Substitutions in an antibody Fv against formate dehydrogenase

The target was formate dehydrogenase from an unclassified Porticoccaceae bacterium, possibly a single domain of it: MSESKLQRLVDMINQIALNMSANGGEQMVADQVAQHLEKFWAPPMKALITQQPLGVDIGLTPIAQIAVQSLLKIQQAKLD

The starting Fv, with VH and VL each numbered sequentially: VH: QVQLVQSGPEVKKPGASVKVSCKASGYNFTIYYISWVRQAPGQGLEWLGWILAYFDHTNYAQKFQGRVTMTTDTSTSTASMELRSLRSDDTAVYYCARLRYRAIEGGGGPYASWFDPWGQGTLVTVSS VL: DIQMTQSPVSLSASVGDRVTITCRASQSISNDLNWYQQKPGRAPKLLIYYTSRLQTGGPSRFSGRGSETEFSLTISSLQPEDFATYYCQQLFGFPVTFGQGTKLEIK

Modelled complex:
Amino acid sequence: MSESKLQRLVDMINQIALNMSANGGEQMVADQVAQHLEKFWAPPMKALITQQPLGVDIGLTPIAQIAVQSLLKIQQAKLD
Amino acid sequence: QVQLVQSGPEVKKPGASVKVSCKASGYNFTIYYISWVRQAPGQGLEWLGWILAYFDHTNYAQKFQGRVTMTTDTSTSTASMELRSLRSDDTAVYYCARLRYRAIEGGGGPYASWFDPWGQGTLVTVSS
Amino acid sequence: DIQMTQSPVSLSASVGDRVTITCRASQSISNDLNWYQQKPGRAPKLLIYYTSRLQTGGPSRFSGRGSETEFSLTISSLQPEDFATYYCQQLFGFPVTFGQGTKLEIK
Repeated sequence: MSESKLQRLVDMINQIALNMSANGGEQMVADQVAQHLEKFWAPPMKALITQQPLGVDIGLTPIAQIAVQSLLKIQQAKLD
Repeated sequence: QVQLVQSGPEVKKPGASVKVSCKASGYNFTIYYISWVRQAPGQGLEWLGWILAYFDHTNYAQKFQGRVTMTTDTSTSTASMELRSLRSDDTAVYYCARLRYRAIEGGGGPYASWFDPWGQGTLVTVSS
Repeated sequence: DIQMTQSPVSLSASVGDRVTITCRASQSISNDLNWYQQKPGRAPKLLIYYTSRLQTGGPSRFSGRGSETEFSLTISSLQPEDFATYYCQQLFGFPVTFGQGTKLEIK
């Protein structure tokens, strides 16, 4: 998958997190972003965004980074 | 202002195909699914499926699987729905609608989602 | 598929009446239930989302309640502009499904 596809996914997650922003805590919003991605995104899209090396800055906002971590936990729980 | 503007009415014969377009404006087209819903005369609402731009990620209702194709053109912010092998019972008003979503503060459940706005509708008439 | 059953199918009422419309899901949908209003010749319009949240700018006489499988829409004092068809909708599972509609007519 090309770098342009990853950058599009990063842009999408950042904008989804912005649209879901609320007066609640950052973790709560991030968890709800993760639920959105899990429900609506195709498996290859979710795989690409969750399989990036730890600590590499791909351009996710702080809330979006937490959302990707939450999504990864959801996916790992399904394997267990 | 957020708007969805649909193509004009169509009259088709059984066995033909129809393509209805939906032009979006006033928001970021690429982060929201566009849903397609139809309403036969005097009847209720029936969901056909939806599409997300960029990846053309679709989810079709099983009833329409194999007969429907949804596409997007991000350069014109336009979604299209093609329904093939038309029958008389496909006569309906076809709507596009944006899937909207928001975090729910203080709730125990997931985020909320709904359709807003809707296009004005496109009448498709299938008759011999 | 998750079936959404509305009751009543049709209702006649007078201006000023309190009206309640119910919507039943064939399985739990948590609170993922929306209500739409549709006037003749017009597209549906969001009225209430997530069971009870009134759309911004919507009239306060509309309220929603329920959870899981049982939901209702109440109009506390019916106005002339409220005569329309009302649809509930679930977005919990796929395919997305609507109730069959409740037509509210002036008496």

All structures and outcomes here were computed, and none came from a binding experiment.

The first round combined VH Tyr101Phe + Arg102Tyr + Ala103Phe in CDR-H3. Tyr101 lay against target Ile16, Met20 and His36, Arg102 grazed Gln32, and Ala103 rested on Met20. The set was expected to hurt, and the starting design remained the parent sequence. The variant could not be placed reliably on the target; three consecutive aromatic rings may have been awkward for the loop in this setting.

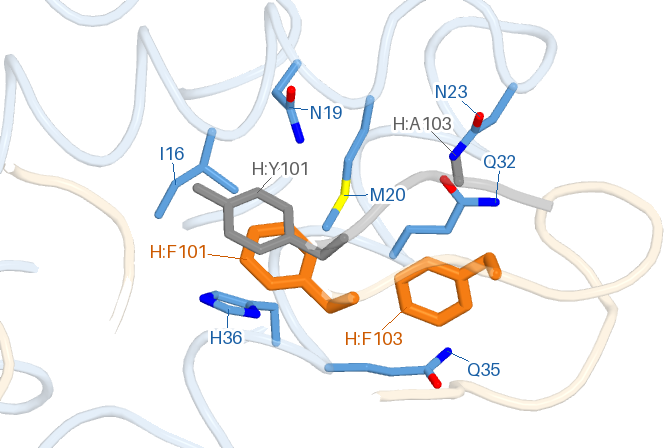
VH Tyr101Phe and Ala103Phe near target Ile16, Met20, Gln32 and His36, with old side chains gray, new ones orange and target residues blue. Each close-up shows one of several predicted models, with close polar atoms joined by dashes; a bond that most other predictions lack is treated as absent in the text.

Round 2 tried VH Tyr32Arg + Pro110Phe with VL Leu91Gly. Tyr32 hydrogen-bonded to target Asn19, Pro110 brushed Gln32 and Gln35, and the Leu91 backbone bonded to Lys39. These substitutions were expected to hurt badly and were dropped. No dependable complex emerged. Glycine retains the backbone groups of leucine, but its flexibility may have loosened CDR-L3.

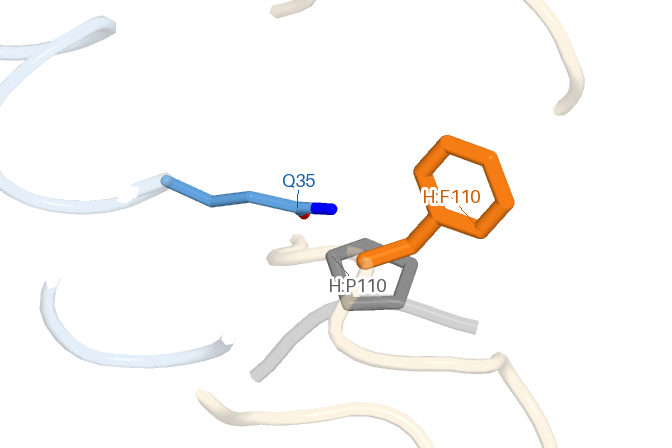
VH Pro110Phe beside target Gln35.

Round 3 made VH Asn28Thr + Tyr101Phe. Asn28 formed a hydrogen bond with target Gln15, while Tyr101 met Ile16, Met20 and His36. The pair was expected to help and became the parent sequence. Thr28 only skimmed Gln15, whereas Phe101 kept the tyrosine's partners and added Asn19. Removing a hydroxyl plausibly suited this largely nonpolar patch, although the two effects were not separated. Some contacts elsewhere lapsed, including the bond from VH His57 to the target Phe40 backbone.

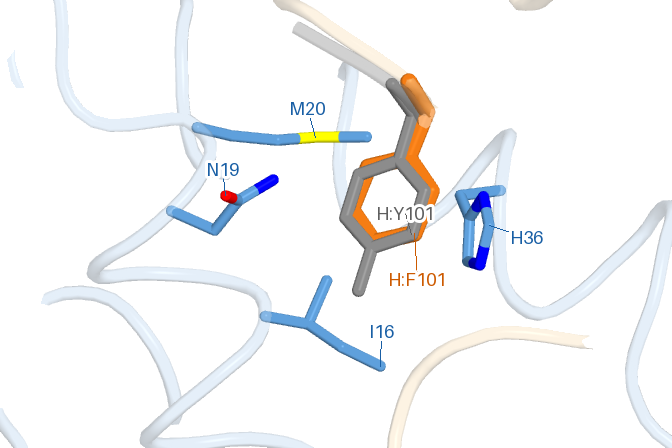
VH Tyr101Phe among target Ile16, Asn19, Met20 and His36.

In round 4 came VH Arg102Tyr + Pro110Gly. Arg102 now had no lasting target contact, and Pro110 lightly touched Gln32 and Gln35. Together they were expected to hurt, so the parent sequence stood. Tyr102 lay against target Asn23 and hydrogen-bonded to it, and the Gly110 backbone bonded to Gln32 while VH Gly109 lost its own bond there. These contacts did not explain the decline.

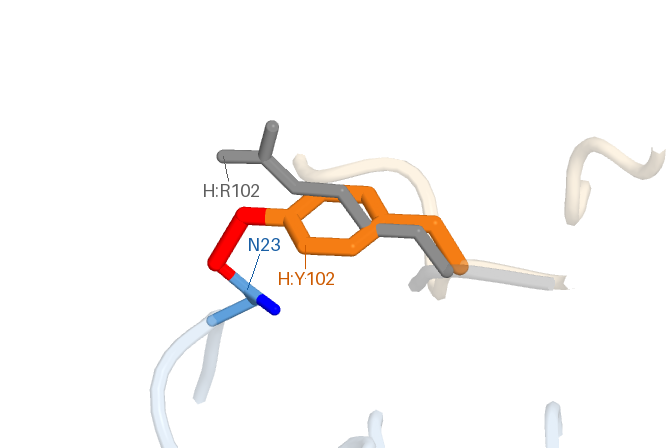
VH Arg102Tyr beside target Asn23.

Round 5 joined VH Tyr54Lys + Ala103Leu to VL Phe94Val. Tyr54 covered target Arg8 and Met12, Ala103 met Met20, and Phe94 leaned on Phe40. This combination was expected to hurt severely and was discarded. Its placement on the target was uncertain. Possible causes included a positive lysine next to target Arg8 and the loss of a ring beside Phe40.

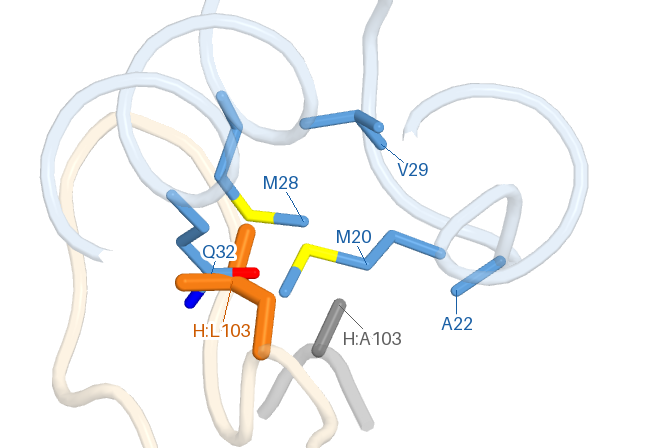
VH Ala103Leu, laid onto the parent's pose, near target Met20, Ala22, Met28, Val29 and Gln32.

Round 6 tested VH Phe101Leu with VL Phe94Pro. The VH ring contacted target Ile16, Asn19, Met20 and His36, and the VL ring contacted Phe40. The exchange was expected to hurt greatly, leaving the parent sequence unchanged. No trustworthy binding mode was found. Both replacements were nonpolar, which suggested that at least one site needed the size or flat face of a ring.

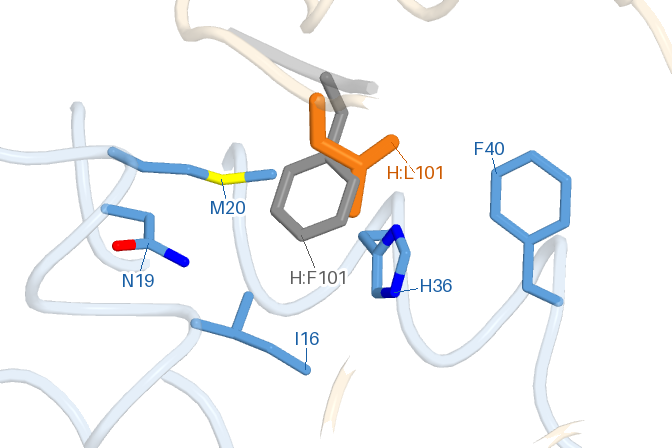
VH Phe101Leu among target Ile16, Asn19, Met20, His36 and Phe40.

Round 7 introduced VH Tyr33Asp + Glu105Gly + Ser113Thr. Tyr33 sat against target Phe40 and hydrogen-bonded to its backbone; Glu105 and Ser113 had only glancing contact with Asn23 and Phe40, respectively. Expected to hurt considerably, the trio was set aside. The complex could not be modelled with confidence. Asp33 was the likeliest cause, since burying a charge beside a phenyl ring is costly.

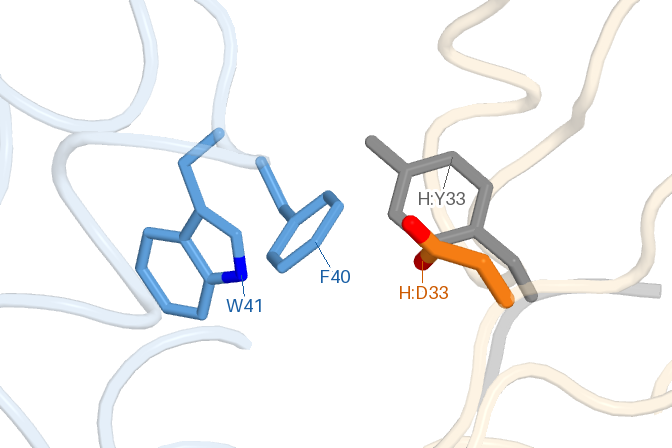
VH Tyr33Asp beside target Phe40 and Trp41.

The substitutions of round 8 were VH Ile31Leu + Ser113Ile. Ile31 nestled against target Met12, Gln15 and Ile16, and Ser113 just reached Phe40. They were expected to hurt substantially and were not kept. With no reliable complex, the cause stayed open: leucine branches differently from isoleucine and may have fitted the helix poorly, or Ile113 may have crowded Phe40.

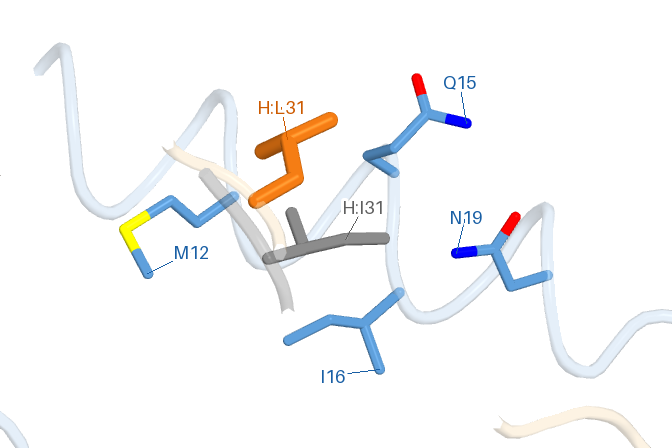
VH Ile31Leu near target Met12, Gln15, Ile16 and Asn19.

Round 9 brought together VH Tyr33Phe + Phe55Val + Arg102Tyr. Tyr33 touched both the ring and the backbone of target Phe40, Phe55 reached Lys5, Leu9 and Met45, and Arg102 had no steady partner. This set was expected to help and was carried forward. Phe33 stayed against Phe40 without the hydrogen bond, and Val55 met Met12 and Met45. Tyr102 now lay along Asn19 and Met20, bonding to the Asn19 backbone. VH Tyr54 gained bonds to target Glu3 and Arg8, and VH His57 regained its bond to Phe40, although VH Ala103 and Ile104 lost contacts. The added polar anchoring may have contributed, but no single substitution could be credited.

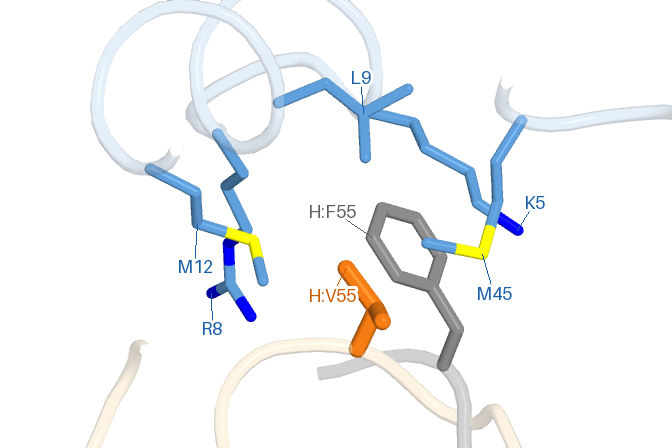
VH Phe55Val near target Lys5, Arg8, Leu9, Met12 and Met45.

Round 10 applied VH Val55Phe + Ala103Phe. Val55 touched target Met12 and Met45, and Ala103 by now only grazed Asn23. The pair was expected to hurt badly and was rejected. Phe55 returned to Lys5, Leu9 and Met45, and Phe103 pressed against Met20 and Gln32. VH His57 gained contacts with target Trp41 and Ala42, while VH Tyr54 lost its bonds to Glu3 and Arg8. That trade did not obviously account for so large a drop.

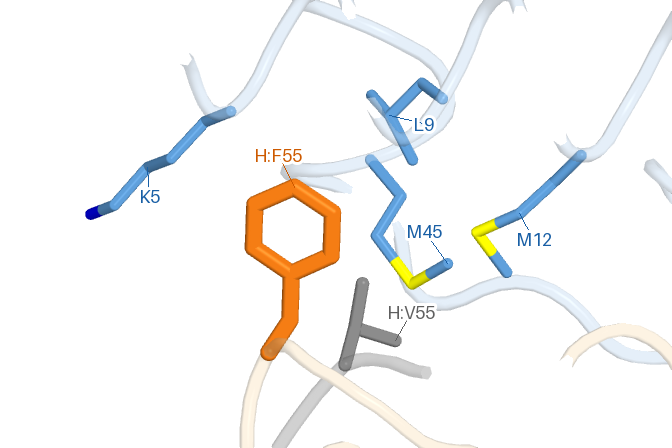
VH Val55Phe near target Lys5, Leu9, Met12 and Met45.

Round 11 enlarged two side chains with VH Ile31Phe + Tyr54Trp. Ile31 met target Met12, Gln15 and Ile16; Tyr54 covered Arg8 and Met12 and bonded to Glu3 and Arg8. The larger rings were expected to hurt markedly, and the parent sequence was retained. Phe31 exchanged Ile16 for Asp11, and Trp54 lost the Glu3 bond. Trading a nonpolar neighbor for a charged one probably suited phenylalanine poorly.

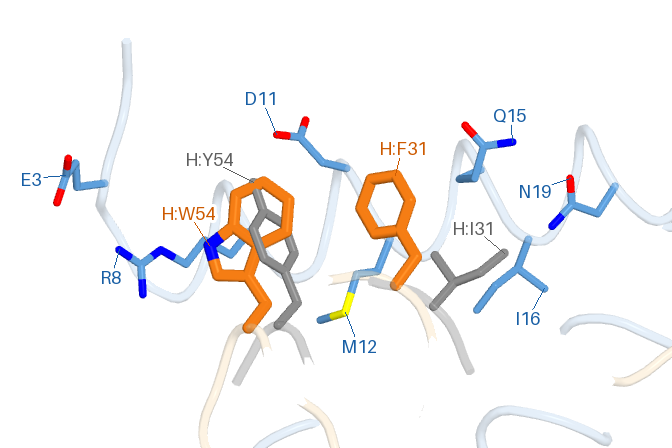
VH Tyr54Trp and Ile31Phe along target Glu3, Arg8, Asp11, Met12, Gln15 and Ile16.

Round 12 examined VH Trp50Tyr + Leu99Gly, at two residues that both flanked target Phe40. The result was expected to hurt heavily and went no further. The Fv adopted a different pose, with Tyr50 bonded to the backbone of target Gln51 and Gly99 making no stable contact. Shrinking both side chains probably dismantled the pocket that held Phe40.

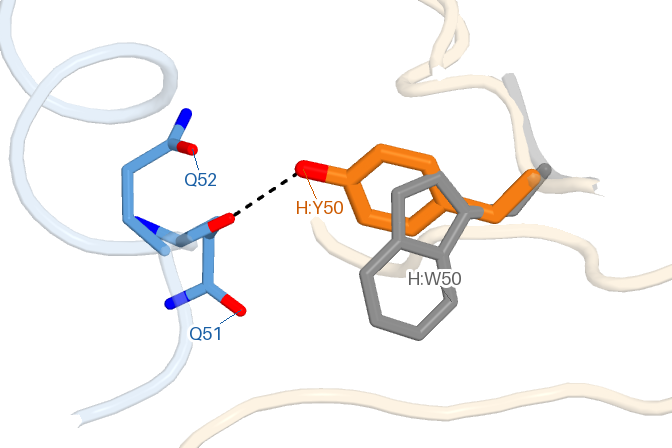
VH Trp50Tyr near target Gln51 and Gln52, with the old binder laid onto the new pose.

Round 13 used VH Val55Phe + Arg100Asn + Ala103Phe. Val55 contacted target Met12 and Met45, Arg100 had no steady target contact, and Ala103 skimmed Asn23. These three were expected to help, giving a new parent sequence. Phe55 again reached Lys5, Leu9 and Met45, with similar shifts at VH His57 and Tyr54, but Phe103 now only brushed Asn23. Because the variant differed from that of round 10 solely by Arg100Asn, that substitution made the difference in this background. Asn100 had no steady target contact either, so it presumably acted through loop shape or charge.

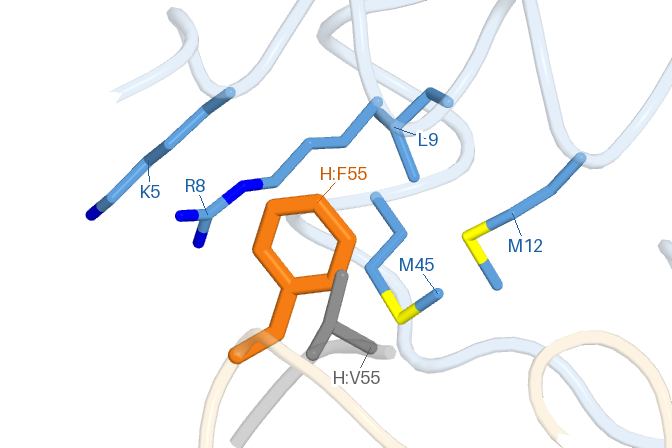
VH Val55Phe near target Lys5, Arg8, Leu9, Met12 and Met45.

Round 14 made VH Pro110Gly + Ala112Gly, where neither old residue had a persistent target contact. The two glycines were expected to help and were adopted. Gly110 lightly touched target Asn23 and Gln32, Gly112 still had no steady partner, and VH Phe101 lost contact with Met20. Contacts offered little explanation; greater backbone freedom may have let CDR-H3 settle. Gly110 had been part of a losing pair in round 4, so its value may depend on its neighbors.

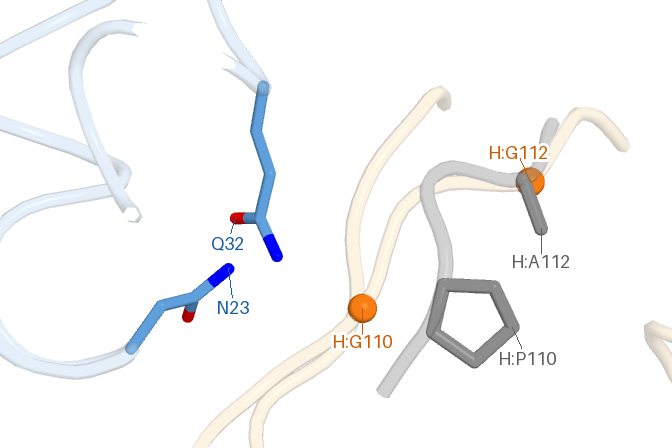
VH Pro110Gly and Ala112Gly near target Asn23 and Gln32.

Round 15 tried VH Tyr54Asp + Phe101Gln. Tyr54 rested on target Arg8 and Met12, and Phe101 on Ile16 and His36. This pair was expected to hurt severely and was abandoned. No credible placement was obtained. Aspartate could in principle pair with Arg8, but both polar replacements probably gave up too much nonpolar surface.

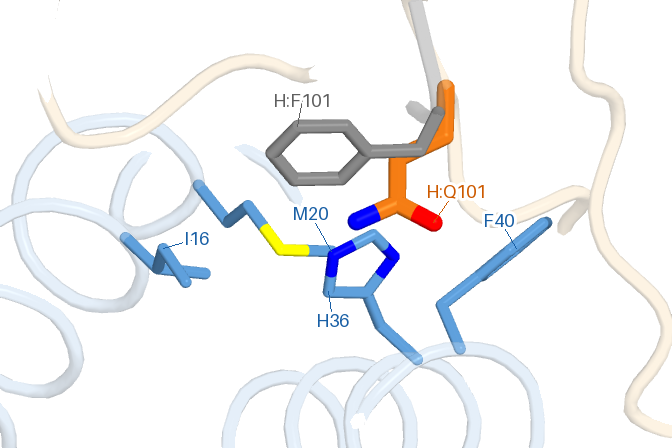
VH Phe101Gln, laid onto the parent's pose, near target Ile16, Met20, His36 and Phe40.

In round 16 the substitutions were VH Thr30Met + Gly110Gln. Thr30 grazed target Met12, and Gly110 grazed Asn23 and Gln32. They were expected to hurt a great deal, so the parent sequence stayed. Met30 reached Gln15, and the backbones of VH Gln110 and Gly109 bonded to target Gln32 and Gln35, respectively. However, VH His57 lost its hold on target Trp41 and Ala42, so gains in one region may have cost the fit in another.

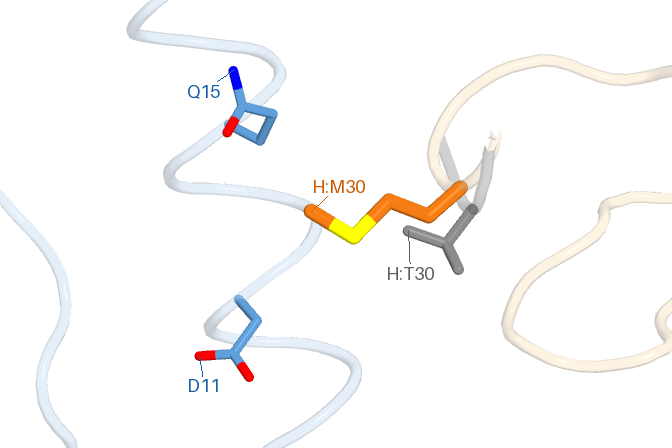
VH Thr30Met near target Asp11 and Gln15.

Round 17 restored two original residues through VH Phe101Tyr + Gly110Pro. Phe101 met target Ile16 and His36, and Gly110 lay at the edge of Asn23 and Gln32. The reversion was expected to hurt strongly and was not retained. Tyr101 added Met20, while Pro110 only brushed Gln32. A hydroxyl in nonpolar surroundings or a stiffer loop could have been responsible, consistent with rounds 3 and 14.

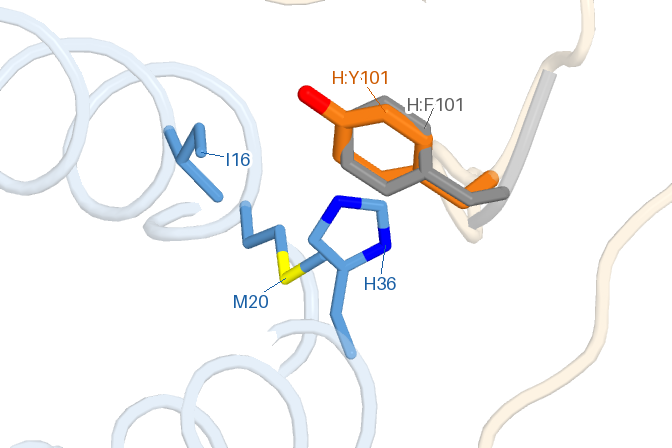
VH Phe101Tyr among target Ile16, Met20 and His36.

Round 18 paired VH Thr28Leu with VL Phe92Pro. Thr28 lay against target Gln15, and Phe92 was in slight contact with Lys39. The pair was expected to hurt and was dropped. Both new residues kept those contacts, but the VL Leu91 backbone lost its hydrogen bond to Lys39, perhaps because the adjacent proline reshaped the loop.

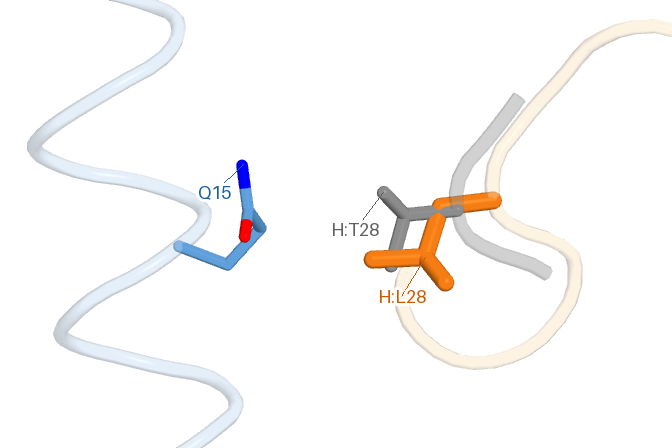
VH Thr28Leu beside target Gln15.

The best design was therefore that of round 14, predicted to be far better than the start and to form a well-defined interface. It carried VH Asn28Thr + Tyr33Phe + Arg100Asn + Tyr101Phe + Arg102Tyr + Ala103Phe + Pro110Gly + Ala112Gly, with VL unchanged. It thus contained all the substitutions of rounds 1 and 4, which had fared worse in their earlier backgrounds.

The final sequence was: VH: QVQLVQSGPEVKKPGASVKVSCKASGYTFTIYFISWVRQAPGQGLEWLGWILAYFDHTNYAQKFQGRVTMTTDTSTSTASMELRSLRSDDTAVYYCARLNFYFIEGGGGGYGSWFDPWGQGTLVTVSS VL: DIQMTQSPVSLSASVGDRVTITCRASQSISNDLNWYQQKPGRAPKLLIYYTSRLQTGGPSRFSGRGSETEFSLTISSLQPEDFATYYCQQLFGFPVTFGQGTKLEIK

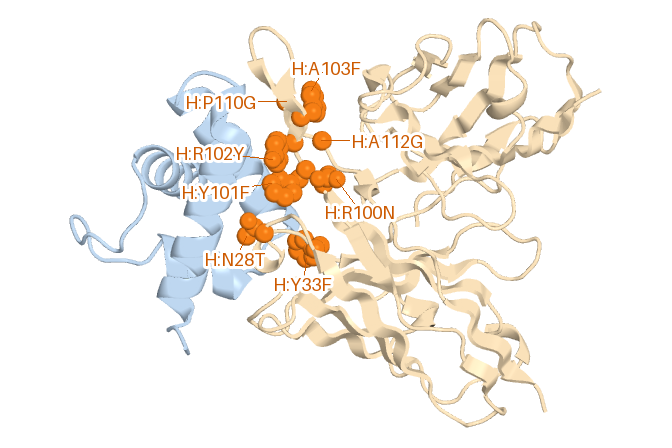
The final complex, with the target pale blue, the binder pale orange and side chains that differ from the start as orange spheres.

The predictions favored a largely nonpolar grip on this target's helices. Target Phe40 was enclosed by VH Phe33, Trp50 and Leu99 and VL Phe94, all bulky and hydrophobic. Around target Met12 and Ile16, the preferred residues were isoleucine at VH 31, leucine at VH 52, tyrosine at VH 54 and phenylalanine at VH 101. VH Phe55 covered target Leu9 and Met45, though valine also appeared there in an improved design. VH Tyr102 and Tyr111 laid rings against target Asn19 and Met20 and against Gln32, Gln35 and His36, respectively.

Hydrogen bonds completed the modelled interface, linking VH His57 to the target backbone at Phe40 and Ala42, VH Gly109 to Asn23 and Gln32, VH Tyr111 to His36, and the VL Leu91 backbone to Lys39. With phenylalanines at VH 55 and 103, the predictions preferred asparagine to arginine at VH 100, and they then favored glycines at VH 110 and 112. Most substitutions were tested only in groups, but the results argued against charges at VH 33 or 54, nonaromatic residues at VH 101, smaller side chains around target Phe40, and prolines at VL 92 or 94.